Designing a minibinder for a NIPSNAP domain-containing protein

The target is a NIPSNAP domain-containing protein from the TACK group, possibly a single domain of the full protein.

Target sequence: MTVFIVRTYVVKPDKLKEHNEWGKKLVALMKKQPRLFRGAKSMRVLSHKYGGKVGGFTAMWKFDSLADAEQWERGFVEVKESAELRAAFLSLIVPGSYSECIWEPVRTVNRKPKKPYTR

Starting binder sequence: SARFSLYGLLWFIIGWIVFSKMSPEKKAEFRARYESLLRRLDEARAAGDQEAKAQLRQEMQQVLNEVQAQ

Predicted structure:
């Protein structure tokens, strides 16, 4: 079952440029060492333009299963190559603003093309 | 309904240990607690022990709060 790791946070107002540079470093790591991101099918980072939180961002990471998502996060904990990037991230966000959820698609809306209804 | 990956909490615990200006002695103390939490979470996941996971979530949140207070 497809799942998404959904991380929502608020960037400190005076750190928006640094957050952009941090995002570039993340993308560079994904290109340089793609095996560290094996299992992650896609990643998107969305700025909260209207609604949400002022200065808020949501990162969504797609996986084929809950097990794949947990395995990826577990493996990433020990990855030395990302340790500085993970530490730098915390300095950019408002303390206490971070949340992490795992979401599933709603099957009635996010399904593959319908199977024939023969029953 | 929201589900939490407890490994995400460990990301932040180790990140704050590395980033903070605490003494080397304090960093070693928090790193030992982090390594214990990681091992125990690995064991709870392997055992499918949901009660152990719930307890560990509370402990991880407490350690994160303590590290952030440094």
């Amino acid at each position: 079952m497809t799942v998404f790791i959904v991380r929502t946070y608020v960037v400190k107002p005076d750190k928006l440029k640094e957050h952009n540079e941090w995002g570039k470093k993340l993308v560079a790591l994904m290109k340089k060492q793609p095996r560290l991101f094996r299992g992650a099918k896609s990643m998107r980072v969305l700025s909260h333009k209207y609604g949400g939180k002022v200065g808020g961002f949501t990162a969504m990471w797609k996986f084929d299963s809950l097990a794949d998502a947990e395995q990826w996060e577990r493996g990433f904990v020990e990855v030395k190559e990302s340790a500085e990037l993970r530490a730098a991230f915390l300095s950019l966000i408002v303390p206490g603003s971070y949340s992490e959820c795992i979401w599933e698609p709603v099957r009635t809306v996010n399904r593959k093309p319908k199977k024939p209804y023969t029953r | 309904s929201a589900r939490f990956s407890l490994y995400g909490l460990l990301w932040f615990i180790i990140g704050w240990i590395v980033f903070s200006k605490m003494s080397p002695e304090k960093k070693a103390e928090f790193r030992a607690r982090y390594e214990s939490l990681l091992r125990r979470l690995d064991e709870a996941r392997a055992a499918g022990d949901q009660e152990a996971k719930a307890q560990l979530r509370q402990e991880m949140q407490q350690v994160l709060n303590e590290v952030q207070a440094q």

All structures and changes in binding described here are computed predictions, not experimental observations.

What happens when the binder receives Arg3Ile/Phe12His? Arg3 lies in the opening loop and Phe12 in the first helix. Neither has known contacts, because the starting design, our initial baseline, cannot be placed reliably on the target. The variant ranks lower. Its position is just as uncertain, so neither mutation can be singled out, and the pair is dropped.

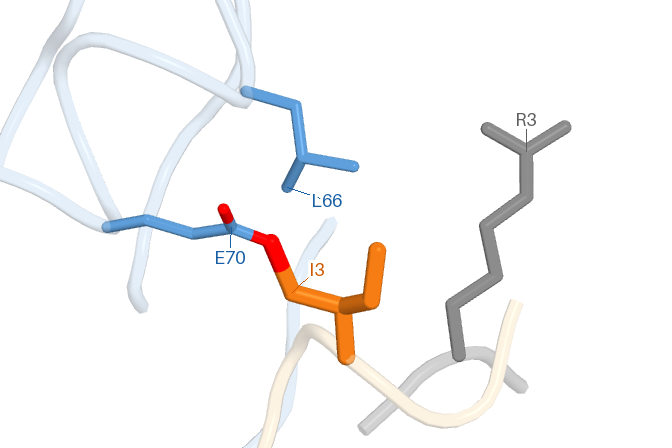
Arg3Ile near target Leu66 and Glu70, with the old binder overlaid on the new pose, the old side chain in gray, the new one in orange and target residues in blue. Only one of the repeated predictions is pictured each time, with dashes for its possible hydrogen bonds; the text counts only contacts that most of the models share.

How does Gly8Ile/Val18Ile fare? Both positions are in the binder's first helix, with no established partners. Predicted binding is weaker, and no dependable pose emerges. Each mutation adds hydrophobic bulk, but there are no contacts to show whether that is the problem.

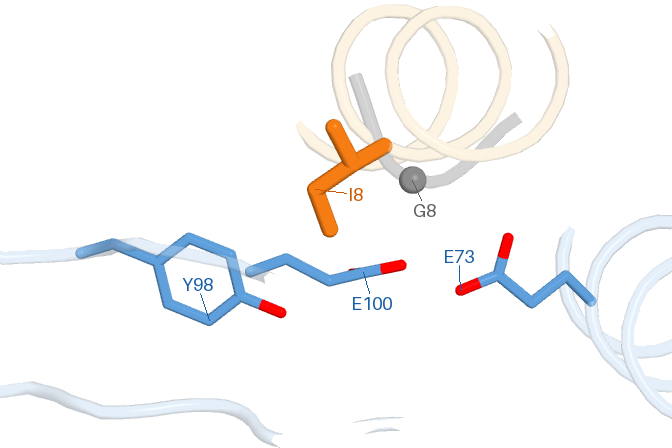
Gly8Ile with target Glu73, Tyr98 and Glu100.

What does Arg3Lys do in the binder's opening loop, where the arginine has no known partner? Predicted affinity is about the same, and the baseline stays. The binder's placement remains unresolved. Lysine keeps the positive charge and a long, flexible side chain, which may be why little changes.

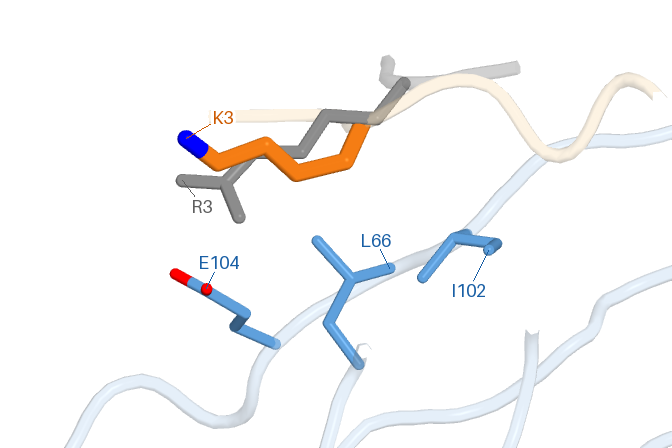
Arg3Lys with target Leu66, Ile102 and Glu104.

What is the effect of Leu38Arg? This leucine is in the binder's second helix, and its contacts are so far undefined. The mutation is expected to reduce affinity. It puts a charge in place of a hydrophobic side chain, though without a trustworthy pose any link to the result is a guess.

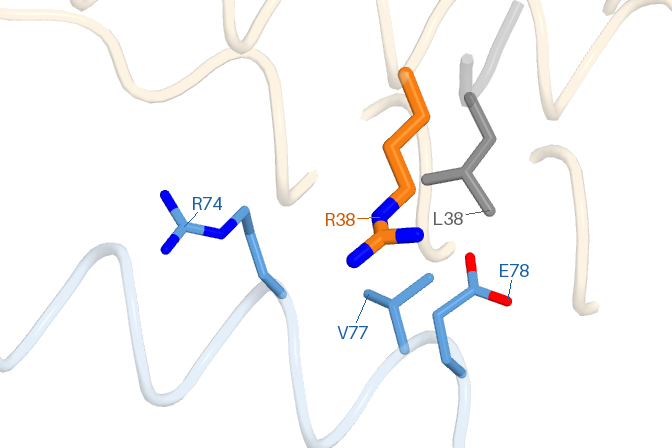
Leu38Arg with target Arg74, Val77 and Glu78.

How does the binder respond to Tyr7Phe, at a first-helix position with no assigned contacts? It ranks lower and still has no settled position. Only the hydroxyl group is removed, so that group may be useful, but no specific interaction can be named.

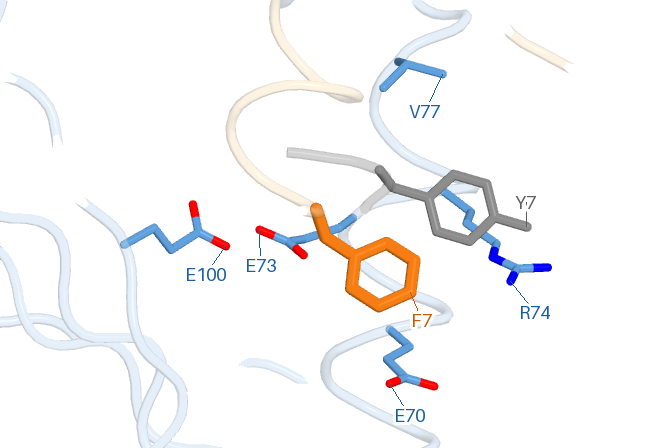
Tyr7Phe with target Glu70, Glu73, Arg74, Val77 and Glu100.

What comes of Arg3Asn/Gly8Asp, which alters the binder's opening loop and first helix at sites with no known partners? The pair is predicted to diminish binding. It removes a positive charge and adds a negative one, but the pose stays uncertain and the two effects cannot be separated.

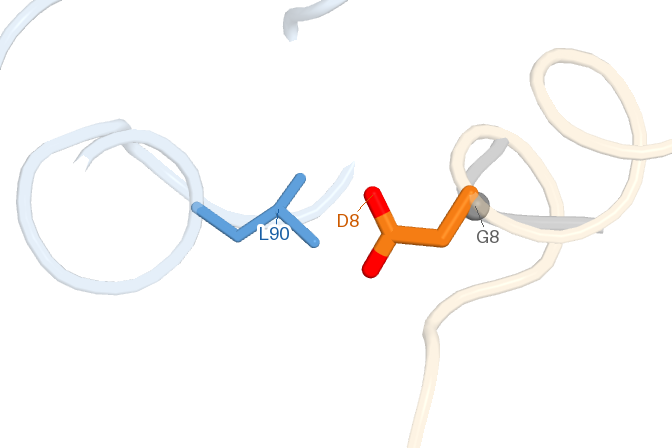
Gly8Asp near target Leu90, with the old binder overlaid on the new pose.

What if the binder takes Arg3Tyr, exchanging the loop's unplaced arginine for an aromatic ring? The ranking is essentially unchanged, and the mutation is not kept. Again there is no reliable pose. Since both lysine and tyrosine are tolerated, this baseline seems not to depend on a charge here.

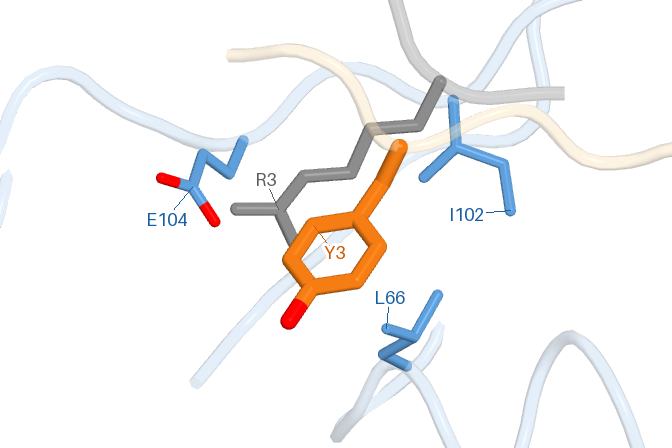
Arg3Tyr with target Leu66, Ile102 and Glu104.

How does Leu38Tyr compare with the binder's second-helix leucine, whose partners remain unknown? Predicted affinity falls, with no credible pose to explain it. Tyrosine and arginine are both larger and more polar than leucine, so the position may prefer a more compact hydrophobic side chain.

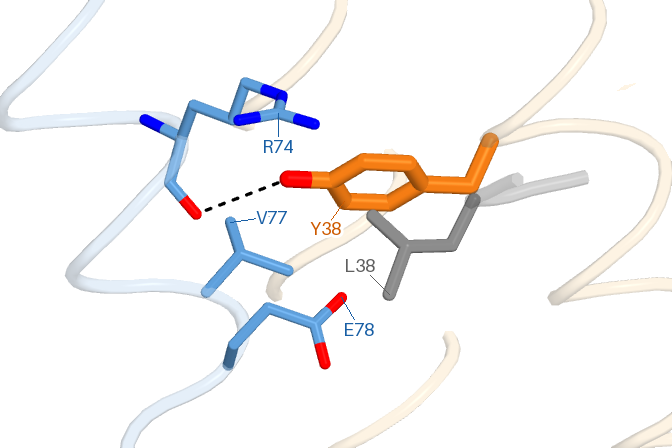
Leu38Tyr with target Arg74, Val77 and Glu78.

What follows from Trp11Gln in the binder's first helix, where the tryptophan has no defined contacts? Predicted binding weakens, and the placement is still unclear. Glutamine can form hydrogen bonds but lacks the broad ring surface of tryptophan, which may be what is missed. The starting design remains the baseline.

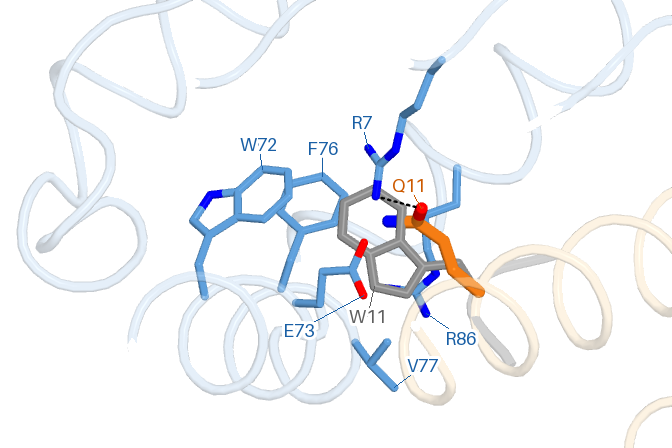
Trp11Gln with target Arg7, Trp72, Glu73, Phe76, Val77 and Arg86.

What does Phe19Ala do, farther along the same binder helix, where the phenylalanine also has no established partner? It ranks far higher and becomes the baseline. The binder now adopts a well-defined pose, with Ala19 resting against Ala87 in a target helix. A likely explanation is that the large ring keeps the helices apart, whereas a methyl group lets them meet and allows the surrounding side chains to engage.

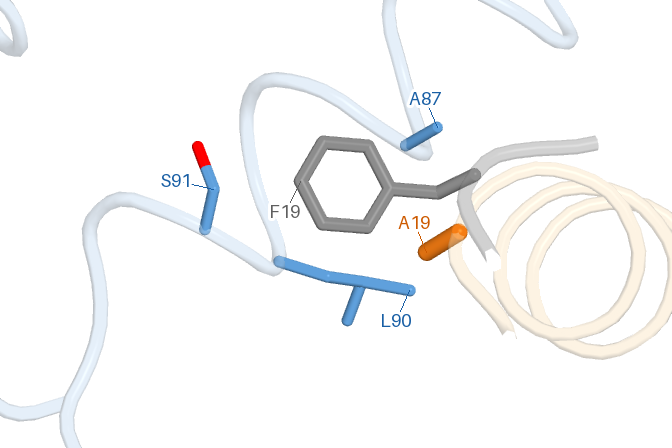
Phe19Ala with target Ala87, Leu90 and Ser91.

How does this baseline respond to Phe4Pro/Phe12His? The binder's loop residue Phe4 makes no consistent contact, while its helical Phe12 lies against target Arg86, Leu90 and Tyr98. The pair is expected to enhance affinity, and both mutations are carried forward. Pro4 packs against Glu100 in a target strand. His12 gives up Leu90, stays against Tyr98 and forms a hydrogen bond to Arg86. Proline may steady the loop, while histidine offers a ring that can also accept a hydrogen bond. Either or both could account for the gain.

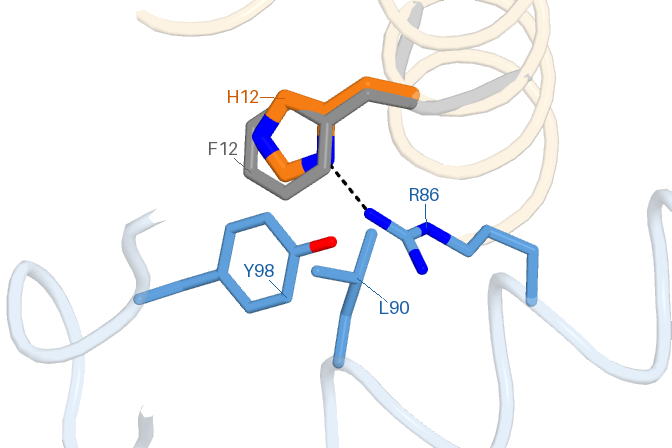
Phe12His with target Arg86, Leu90 and Tyr98.

What happens with Tyr7Met/Leu38Ile? The binder's Tyr7 lies against target Glu70, Glu73 and Arg74, and its Leu38 meets target Val77. Predicted affinity falls sharply, and the defined pose is lost. Methionine lacks the flat ring and hydroxyl of tyrosine, and isoleucine branches closer to the backbone than leucine. Either change could spoil the fit along this target helix.

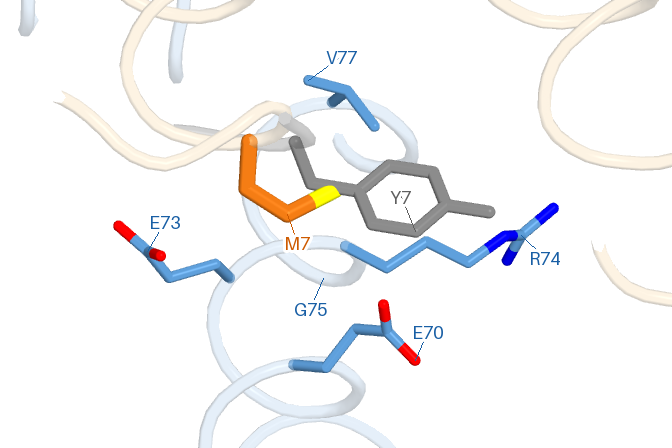
Tyr7Met with target Glu70, Glu73, Arg74, Gly75 and Val77, the variant overlaid on the earlier design's pose.

What is the result of Ser1Tyr/Val18His? The binder's terminal Ser1 only grazes target Ile102, whereas Val18 in the first helix sits against target Ala83, Glu84 and Ala87. The variant ranks lower and is set aside. Tyr1 merely brushes target Glu100, and His18 keeps the same neighbors as valine, so the contacts offer no clear explanation. A polar ring may suit the alanine-rich patch less well, but its effect is not isolated.

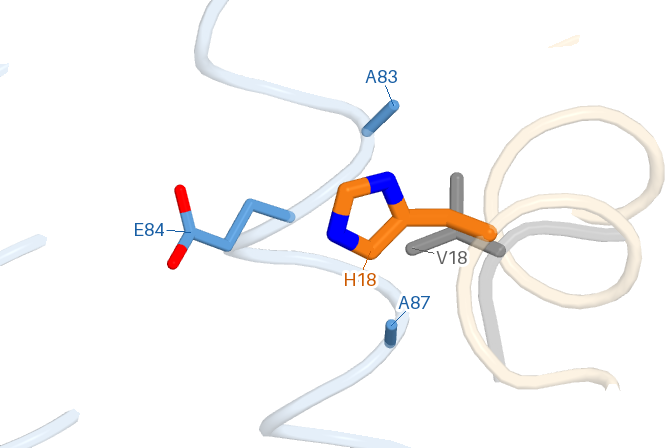
Val18His with target Ala83, Glu84 and Ala87.

How does Tyr7Glu/Val18Met fare? In the baseline, binder Tyr7 contacts target Glu70, Glu73 and Arg74, and binder Val18 contacts target Ala83, Glu84 and Ala87. Predicted binding is much weaker, and the binder can no longer be placed reliably. Glu7 would lose the ring and bring a negative charge close to the target's glutamates, while Met18 might be too long for a close fit. Both are plausible causes.

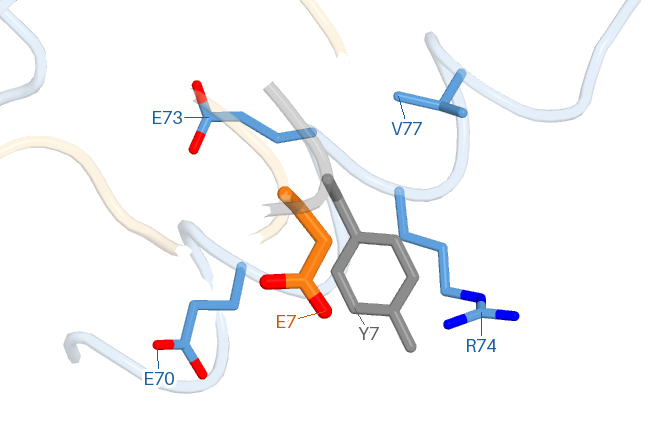
Tyr7Glu with target Glu70, Glu73, Arg74 and Val77.

What does Arg3Ile do on its own, now that the binder's loop arginine lightly touches target Glu100 and Ile102? It is predicted to boost binding and joins the baseline. Ile3 packs against target Tyr98 and Glu100, and the neighboring Pro4 gains contact with target Cys101 and Ile102, although binder Ser5 loses a hydrogen bond to target Glu73. A compact hydrophobic side chain probably helps the loop lie along the target strand. Arg3Ile/Phe12His ranks lower in the starting design, yet both mutations are now retained, so their value appears to depend on the rest of the binder.

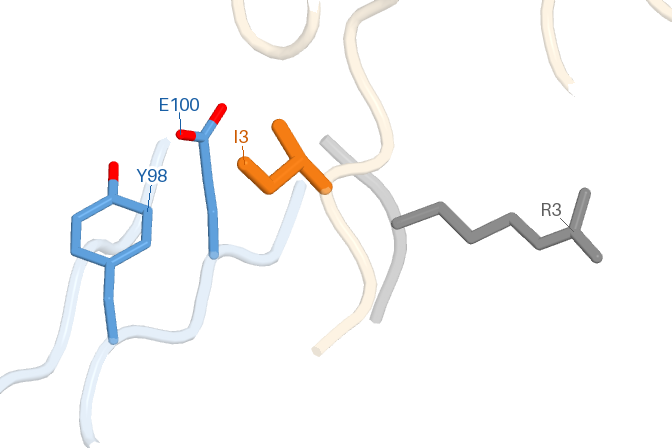
Arg3Ile with target Tyr98 and Glu100, the old binder overlaid on the new pose.

What comes of Pro4Val/Gly8Asn? The binder's Pro4 rests on target Glu100, Cys101 and Ile102, while Gly8 in its first helix makes only glancing contact with target Glu73. The variant ranks far lower and has no dependable pose. Valine may loosen the loop, or asparagine may crowd a space that glycine leaves open. Every variant that replaces Gly8 ranks lower, but each also carries another mutation.

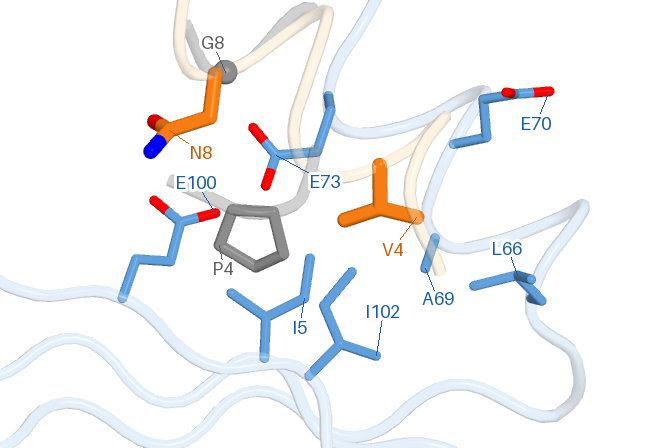
Pro4Val/Gly8Asn with target Ile5, Leu66, Ala69, Glu70, Glu73, Glu100 and Ile102, the variant overlaid on the earlier design's pose.

What is the effect of Ala2Thr, at a binder loop position that just brushes target Glu100? Predicted affinity hardly moves, so the baseline keeps alanine. Thr2 skims target Ser99 and Glu100 without packing firmly, which suggests that this position lies at the fringe of the interface.

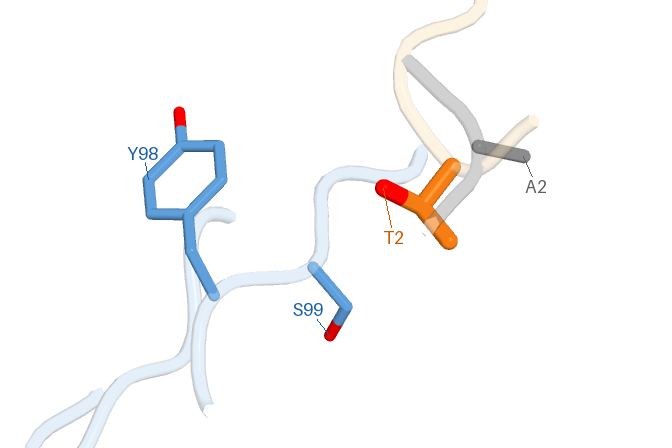
Ala2Thr with target Tyr98 and Ser99.

What happens with Leu38Ala, where the binder's second helix meets target Val77? The mutation is expected to reduce affinity greatly, and the pose becomes uncertain. Alanine is probably too short to maintain the hydrophobic contact, and it may also weaken packing within the binder. Together with the arginine and tyrosine results in the starting design, this suggests that the site needs a nonpolar side chain of about leucine's size.

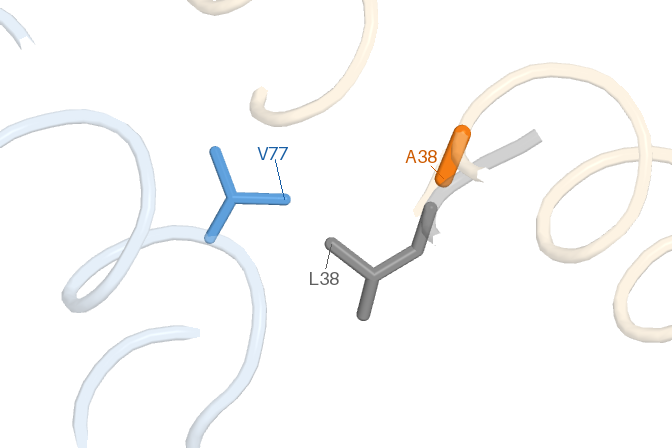
Leu38Ala with target Val77.

The best design overall carries Arg3Ile/Phe4Pro/Phe12His/Phe19Ala. It ranks far higher than the starting design and has a confidently predicted interface.

Final binder sequence: SAIPSLYGLLWHIIGWIVASKMSPEKKAEFRARYESLLRRLDEARAAGDQEAKAQLRQEMQQVLNEVQAQ

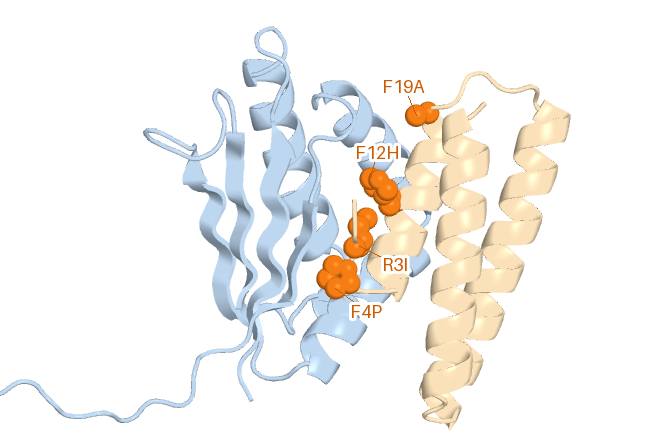
The whole final complex, with the target in pale blue, the binder in pale orange and side chains that differ from the start as orange spheres.

For this target, the predictions favor a binder whose first helix fits closely against the patch around target Ala83 and Ala87. The clearest preference is for a small residue at binder position 19, with Val18 and Ile14 packing nearby and Trp16 meeting target Leu90. Binder Trp11 supplies a broad ring against target Phe76, Ser82 and Arg86, and hydrogen bonds to the Ser82 backbone. Binder His12 adds a hydrogen bond to target Arg86, though its own contribution is not isolated.

Along the target helix from Glu70 to Val77, the predictions favor tyrosine at binder position 7 and leucine at 38, both contacting Val77. Complementary charges accompany this packing: binder Asp42 forms a salt bridge with target Arg74, and binder Arg45 and Lys53 pair with target Glu70, although Arg45 also lies near the like charge of Arg74. These charged binder positions are untested. Across target Tyr98 to Ile102, the favored binder loop has compact nonpolar residues, Ile3 and Pro4.

The predictions argue against a bulky ring at binder position 19, against shortening Leu38 or making it larger and more polar, and against Tyr7Phe or Trp11Gln. They also favor leaving Pro4, Gly8 and Val18 in place, more tentatively, because those residues are only ever replaced alongside another mutation.